# A helical minibinder against a winged helix-turn-helix protein

The target, a winged helix-turn-helix DNA-binding protein from Eubacteriales (possibly just one domain of it): MDKQLLLLRELHLNPVTTQRNIAKAVGLSLGSVNELIKQMVNMGILKIEKISQKKVIYNLTSLGITQRAEGTYKYISEAYAFLNELNKRIDDLLNGINGNNAVVLFGKNDGLCDIIKTRLDFNGIQYIITNSFEEIKLLSEKNKILIIVWNPEKVALLDDNYNYIDLLSYI

The starting binder, 68 residues long: SEERRERIEEALEDLYDIFDEIKSYLKEAAARTSDGERARRLRRLIRRVETILDRLDEAMDMLREIAD

Here is the predicted structure of the unmutated complex.
């Protein structure tokens, strides 16, 4: 995490504090905190106000508030980058499957399942979902199926006789 | 607006839940593998996901503070 953003967050939450307490809270040396504070005051990000001889308030300026928000939006974009990477890997996986196999999602209908379903829908691929290994066995007897699985406990139920893809092997 | 803020906050919570779930599955996979190379790769992914979770948590905190 950006050292400046850590400091901005800490001071927003605890503006009446000491540099020693800040250093402890953000996991930086006292010297590093001192230098960052000086730098941020010089940049107009932070304002220091003395209340008394021993009490100091570290207030974020309007620029400081904006910088904190901008830094946070940058970190949110990293979450979306991960999901875009995941979507790309799922799409590559789906491009490689045999169109003659029925697709079966084996697992709980959870958030990761929803991500997989979205990519299947986007690629125009029909599928069914089951959390039952008994149903997987029945479906495998009736047709050629491709099983997509993401829960390691469910992966453990599948031996080499099943045509399956362990999603976590691809990310 | 208040409605826009609520939609953004809800989206961040949904992202957090998705990544928390991914972390859970990665940890289970790491616990089940005896392959040292795979285990190291999985632990690297877990650290990346944990970082993302921390950042999402901070984003939600900031969004709530702006509403104040």
């Amino acid at each position: 995490m950006d050292k400046q953003l850590l400091l901005l967050r800490e001071l927003h939450l605890n503006p009446v504090t000491t540099q020693r307490n800040i250093a402890k809270a953000v996991g930086l040396s006292l010297g590093s905190v001192n230098e960052l504070i000086k730098q941020m005051v010089n940049m107009g990000i932070l304002k220091i106000e003395k209340i008394s001889q021993k009490k100091v308030i570290y207030n974020l300026t309007s620029l400081g508030i904006t910088q904190r928000a901008e830094g946070t939006y940058k970190y949110i974009s990293e979450a979306y980058a991960f999901l875009n990477e995941l979507n790309k890997r799922i799409d590559d996986l789906l491009n490689g499957i045999n169109g003659n196999n029925a697709v079966v999602l084996f697992g709980k209908n959870d958030g990761l399942c929803d991500i997989i379903k979205t990519r299947l829908d986007f690629n125009g691929i029909q599928y069914i979902i089951t959390n039952s290994f008994e149903e997987i066995k029945l479906l495998s007897e009736k047709n050629k199926i491709l099983i997509i699985v993401w829960n390691p406990e469910k992966v453990a139920l599948l031996d080499d006789n099943y045509n399956y893809i362990d999603l976590l092997s691809y990310i | 607006s208040e409605e826009r803020r609520e939609r953004i906050e809800e989206a961040l919570e949904d992202l957090y839940d998705i990544f928390d779930e991914i972390k859970s599955y990665l940890k289970e996979a790491a616990a089940r593998t005896s392959d040292g190379e795979r285990a190291r790769r999985l632990r690297r992914l877990i650290r990346r996901v944990e970082t993302i979770l921390d950042r999402l948590d901070e984003a939600m905190d900031m969004l709530r503070e702006i509403a104040d």

The site was mostly helical, with a nonpolar stretch through the target's Tyr75, Ile76, Ala79, Tyr80, Phe82 and Leu83. To one side lay Arg9, His12 and Arg68; to the other, Asp110, Leu112, Trp150, Pro152 and the C-terminal residues. The binder laid two helices across this surface. All structures and effects on binding described here come from computation, and none was measured. Each variant was compared with the baseline, the best design up to that point.

## 1. F19Y and R32T

Together, F19Y and R32T gave a predicted loss in binding. In the binder's first helix, Tyr19 kept the phenylalanine's contacts with the target's Ala79, Phe82 and Leu83 and added hydrogen bonding to the backbone there. Thr32 lost the arginine's reach to Pro152 and Glu153. Either a hydroxyl in a nonpolar patch or the shorter side chain could have been responsible.

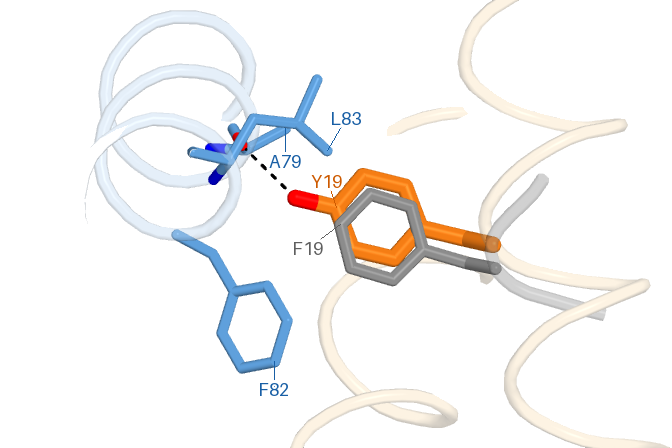
F19Y beside the target's Ala79, Phe82 and Leu83, with the old side chain gray, the new one orange and target residues blue. These views use one predicted model apiece and draw its polar contacts as dashes; some don't hold up in repeat predictions, and the text doesn't count them.

## 2. L15M and A29M

The variant with L15M and A29M was much less likely to bind, by the model. Both first-helix positions changed partners on the target: residue 15 went from Tyr80 to Leu83, and residue 29 from Pro152 to Leu168. Long, flexible methionines may have fitted poorly where leucine and alanine had sat, though their effects could not be separated.

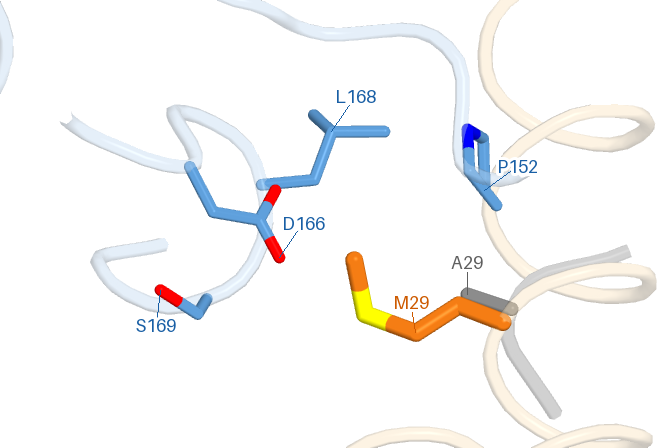
A29M with the target's Pro152, Asp166, Leu168 and Ser169.

## 3. R41K

R41K left predicted binding about where it was, and was not kept. Arg41, in the second helix, only grazed the target's Ser169 and Ile171, and lysine made no lasting contact. In this pose there was apparently little to lose.

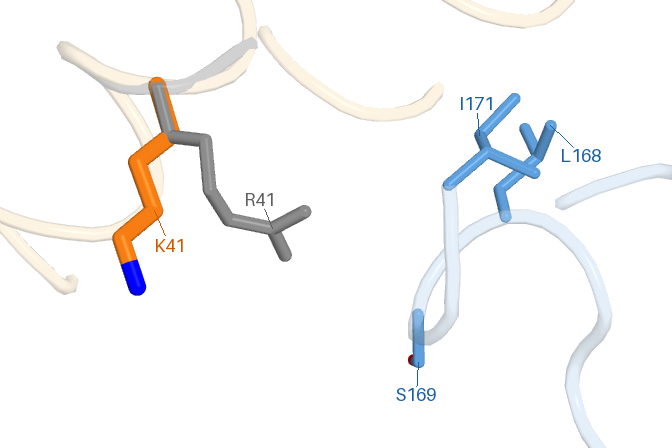
R41K near the target's Leu168, Ser169 and Ile171.

## 4. M62I

M62I produced a predicted gain and became the baseline. Isoleucine met the same target residues as methionine, Arg68, Ala69 and Thr72, but its neighbors on the second helix picked up contacts: Leu56 with the target's Ala79, Glu58 with Tyr75, and Ala59 with Thr72. The compact, branched side chain probably let this part of the helix settle more snugly.

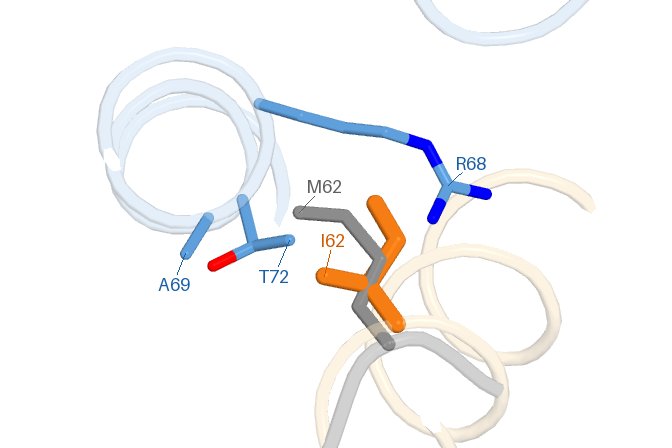
M62I against the target's Arg68, Ala69 and Thr72.

## 5. L15E and E28K

Combining L15E with E28K brought a large predicted loss. Lys28 turned a like-charge encounter with the target's Glu153 into a salt bridge. Glu15, however, largely gave up the leucine's hold on Ala79 and Tyr80, and several second-helix contacts disappeared. A carboxylate on that nonpolar surface was the likelier cause, although neither mutation was tried alone.

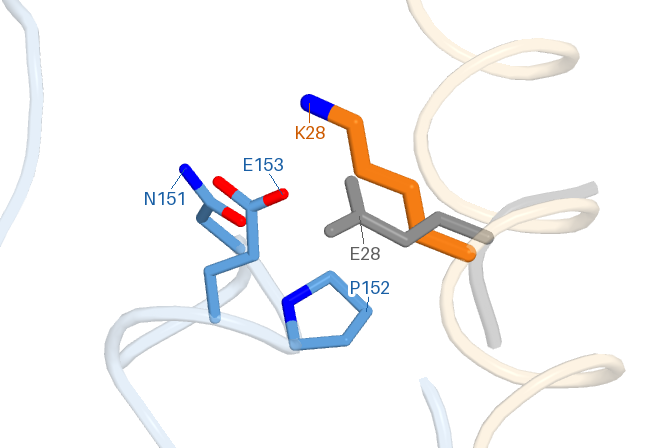
E28K beside the target's Asn151, Pro152 and Glu153.

## 6. Y25W and I66L

By the model, Y25W with I66L made the binder less likely to bind. Tyr25 had lain among the target's Leu112, Trp150, Asn151 and Pro152, hydrogen-bonded to Asp110. Tryptophan traded that bond for one to the Trp150 backbone and reached Leu167, Leu168 and Ile171, while the binder's Glu21 lost its backbone bond to Leu112. Near the binder's C-terminus, Leu66 lost the isoleucine's contact with the target's Ala69. The larger ring may have disturbed the polar contacts, but either mutation could have contributed.

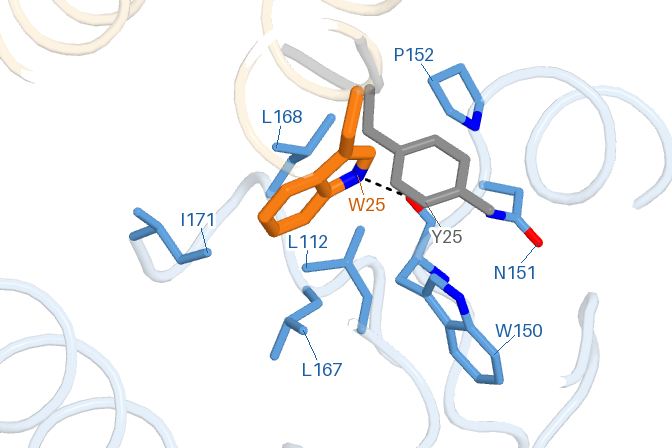
Y25W among the target's Leu112, Trp150, Asn151, Pro152, Leu167, Leu168 and Ile171.

## 7. A29G

There was no appreciable predicted change with A29G, so alanine stayed. Removing the methyl group loosened the contact with the target's Pro152, while the binder's Arg38 and Arg41 gained contacts with Ser169. The methyl seemed to contribute little, or its loss was offset.

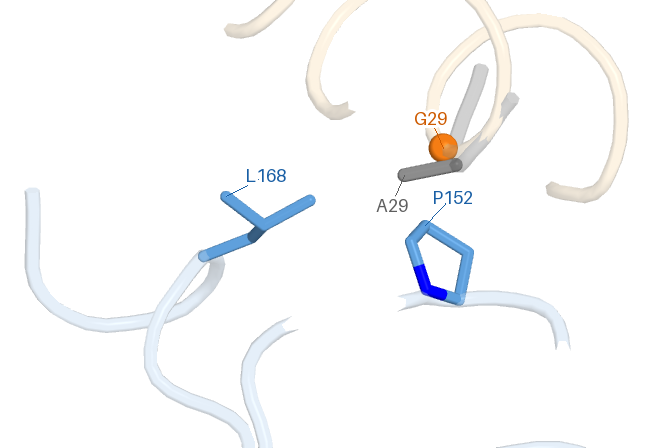
A29G near the target's Pro152 and Leu168.

## 8. R41Y

R41Y led to a predicted loss. In the M62I baseline, Arg41 hydrogen-bonded to the backbone of the target's Leu168 and Ile171. Tyrosine leaned on Ile171 and kept that bond but not the one to Leu168, and the binder's Arg38 exchanged its salt bridge with Asp166 for a backbone bond to Leu168. A rigid, neutral ring probably suited the target's C-terminus less well than a flexible cation.

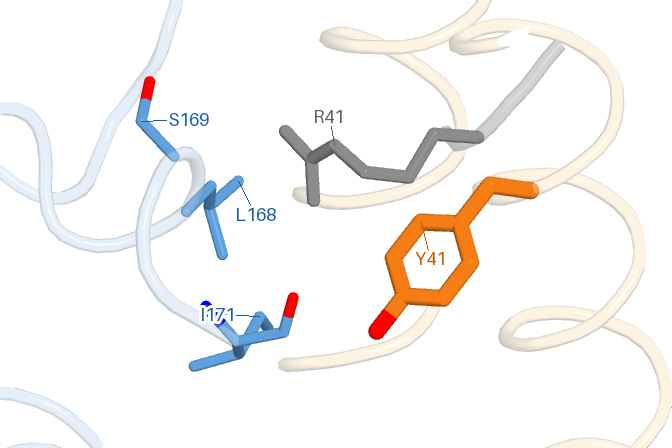
R41Y with the target's Leu168, Ser169 and Ile171.

## 9. R41K and E65K

With both R41K and E65K, the design was less likely to bind in the model. Lys41 made none of the arginine's backbone bonds. Late in the second helix, Lys65 still touched the target's His12 but lost the glutamate's hydrogen bond to it and the salt bridge with Arg68. Reversing the charge at this basic patch was a plausible cause. R41K had been harmless earlier, but on a baseline where Arg41 was hardly engaged, so it could not be cleared.

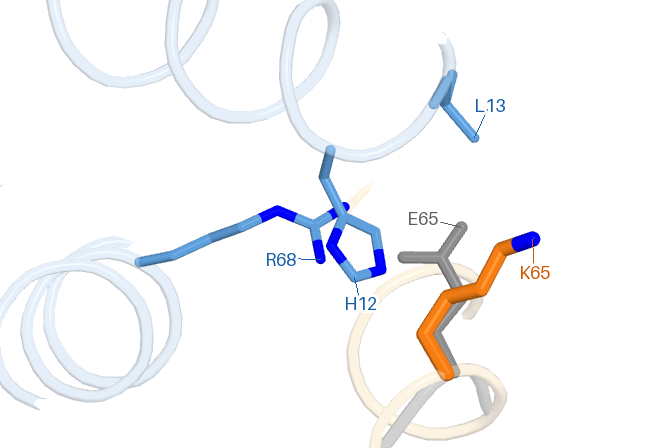
E65K beside the target's His12, Leu13 and Arg68.

## 10. R55E

The charge reversal R55E gave a predicted loss. Midway along the second helix, Arg55 had rested on the target's Tyr75 and formed a salt bridge with Glu78. Glutamate kept only the Tyr75 contact, and the binder's Leu56 and Glu58 lost their contacts with Ala79 and Tyr75. Repulsion from Glu78 was a reasonable explanation.

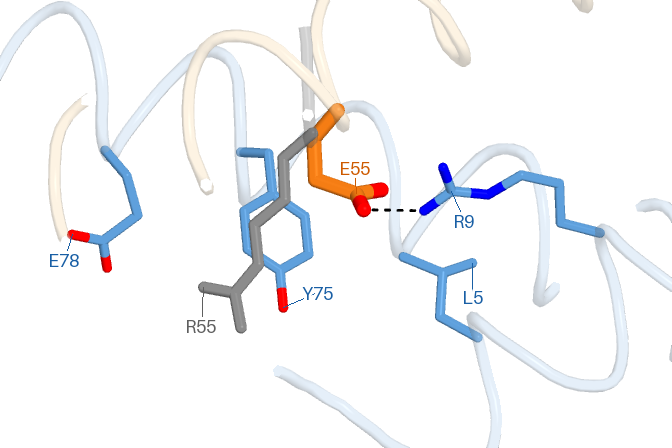
R55E with the target's Leu5, Arg9, Tyr75 and Glu78.

## 11. A29S

A29S was about as likely to bind as the baseline, by the model, and was set aside. Like glycine, serine only brushed the target's Pro152 and Leu168. The position appeared tolerant of small side chains, polar or not.

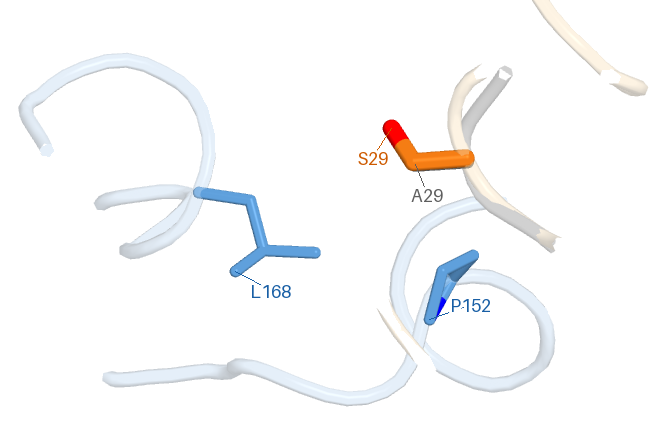
A29S near the target's Pro152 and Leu168.

## 12. R55M

Predicted binding was essentially unchanged by R55M, and arginine was retained. Methionine gave up the salt bridge to the target's Glu78 but lay against Met1, Thr72 and Tyr75. New salt bridges also joined the binder's Asp54 to Arg9 and its Glu58 to Arg68. The Glu78 bridge was thus replaceable, suggesting that R55E had suffered from its negative charge or from offering no such compensation.

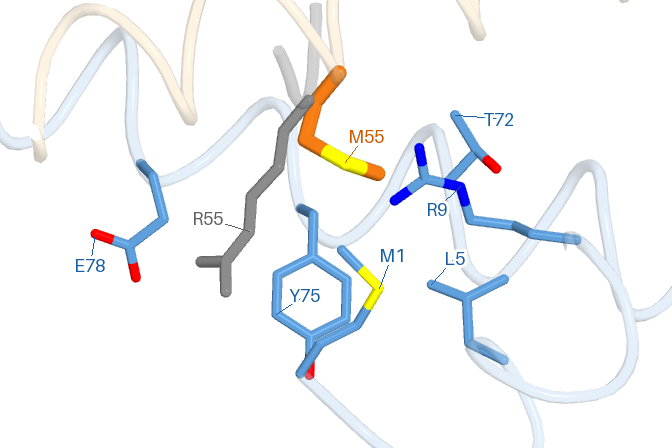
R55M among the target's Met1, Leu5, Arg9, Thr72, Tyr75 and Glu78.

## 13. L26R and E65Q

L26R and E65Q together caused a large predicted loss. The model could not place this variant reliably, so its contacts could not be read. In the baseline, Leu26 of the first helix had touched the target's Leu168, and Glu65 had engaged His12 and Arg68. Adding a charge at a nonpolar contact and removing one from a salt bridge could each have done harm.

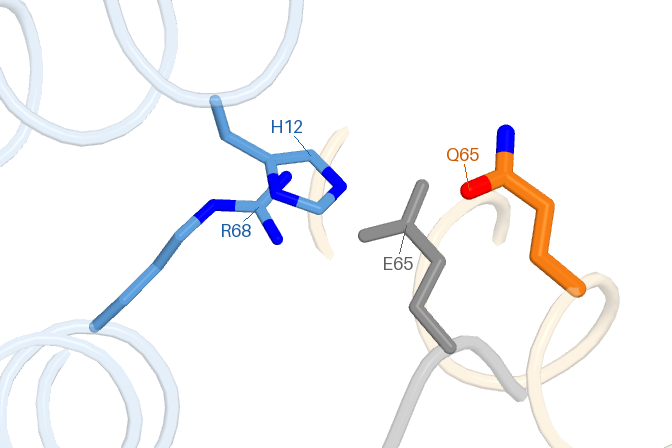
E65Q near the target's His12 and Arg68, with the variant superimposed on the earlier design's pose.

## 14. F19L and E58L

F19L with E58L yielded a predicted gain, and both were carried into the new baseline. Leu19 kept the contacts with the target's Ala79, Phe82 and Leu83, while the binder's Leu15 reached Leu83 and its Ile18 and Ile22 reached Leu112. Leu58 surrendered the glutamate's salt bridge with Arg9 and its contact with Tyr75, nestling instead against Met1, Leu5, Leu6 and Arg9. The binder's Glu65 left His12 and paired with Arg9. Broader hydrophobic contact along both helices probably outweighed the lost polar interactions, though neither mutation could be credited alone.

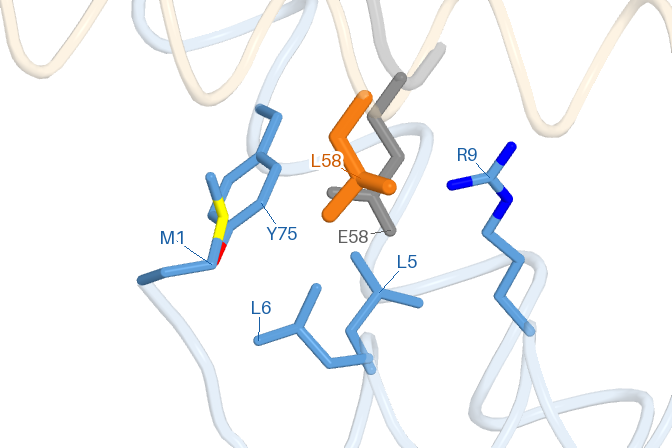
E58L among the target's Met1, Leu5, Leu6, Arg9 and Tyr75.

## 15. D61N

D61N made no real difference to predicted binding and was not adopted. On the second helix, asparagine stayed against the target's Arg9 without the aspartate's salt bridge, and the binder's Leu58 lost touch with that arginine. The bridge seemed dispensable, perhaps because Glu65 also offered Arg9 a negative charge.

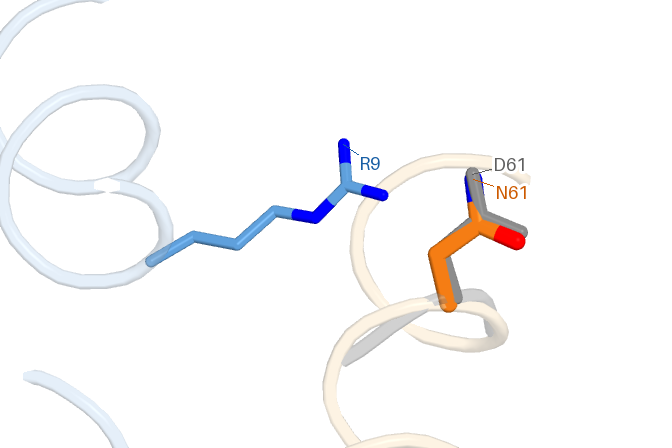
D61N beside the target's Arg9.

## 16. L63I

The model rated L63I about level with the baseline, which stayed as it was. Both side chains rested against the target's Thr72, so this second-helix contact appeared indifferent to where the side chain branched.

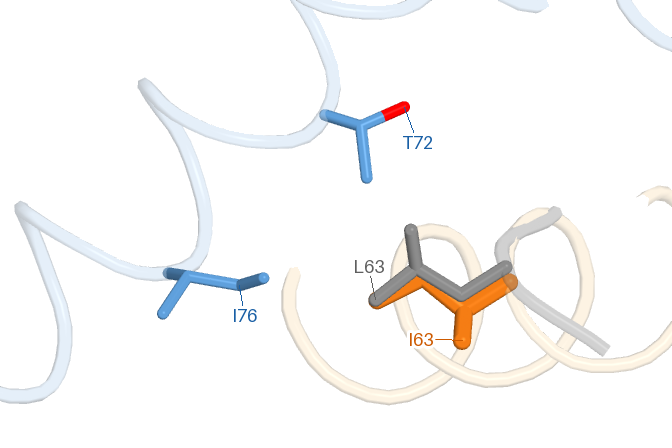
L63I with the target's Thr72 and Ile76.

## 17. L15Q and L19P

Pairing L15Q with L19P resulted in a predicted loss. Both positions lost contact with the target's Ala79, and farther along the helix Ile18 lost Leu112, while Tyr25 slipped from Leu112 and Trp150 despite a new hydrogen bond to Asn151. Glutamine put a polar group on a nonpolar surface, and proline tends to distort a helix; either could have loosened the fit.

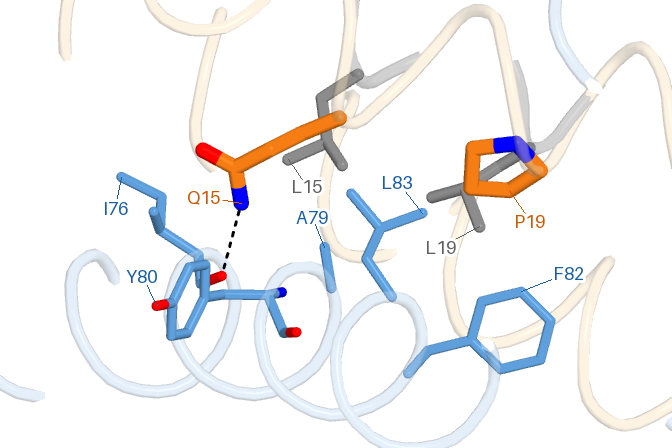
L15Q and L19P against the target's Ile76, Ala79, Tyr80, Phe82 and Leu83.

## The final design

The best design was variant 14, carrying F19L, E58L and M62I. Its modelled interface was confident, and it showed a large predicted gain over the start.

Its sequence: SEERRERIEEALEDLYDILDEIKSYLKEAAARTSDGERARRLRRLIRRVETILDRLDLAMDILREIAD

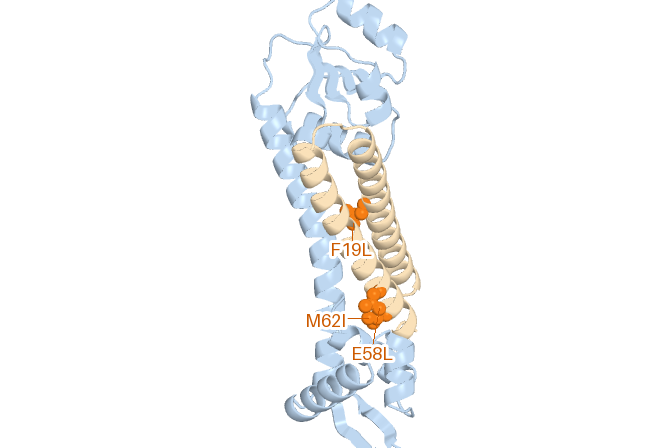
The final complex, with the target pale blue, the binder pale orange and the side chains that differ from the start as orange spheres.

## What this target wants from a binder

The predictions favor a continuous nonpolar face. The binder's Leu15, Leu19, Ile22, Leu45, Val49 and Ile52 covered the target's Ala79, Tyr80, Phe82 and Leu83, with Ile18 and Ile22 extending to Leu112. Leu58 and Ile62 carried that face onto the target's N-terminal helix around Leu5. Medium-sized aliphatic residues are favored at 19, 58 and 62, although only Ile62 was tested alone.

Around this core, the modelled interface favors Tyr25 bonded to the target's Asp110, Glu21 bonded to the backbone at Gly111 and Leu112, arginine at 41 by the C-terminus, and glutamate at 65 facing the basic patch. Position 55 accepted arginine or methionine, 29 alanine, glycine or serine, 61 aspartate or asparagine, and 63 leucine or isoleucine.

The clearest things to avoid, by the model, are glutamate at 55 and tyrosine at 41. Paired mutations also caution against replacing Leu15, Leu26 or Glu65, putting tyrosine or proline at 19, and adding bulk at 25 or 29.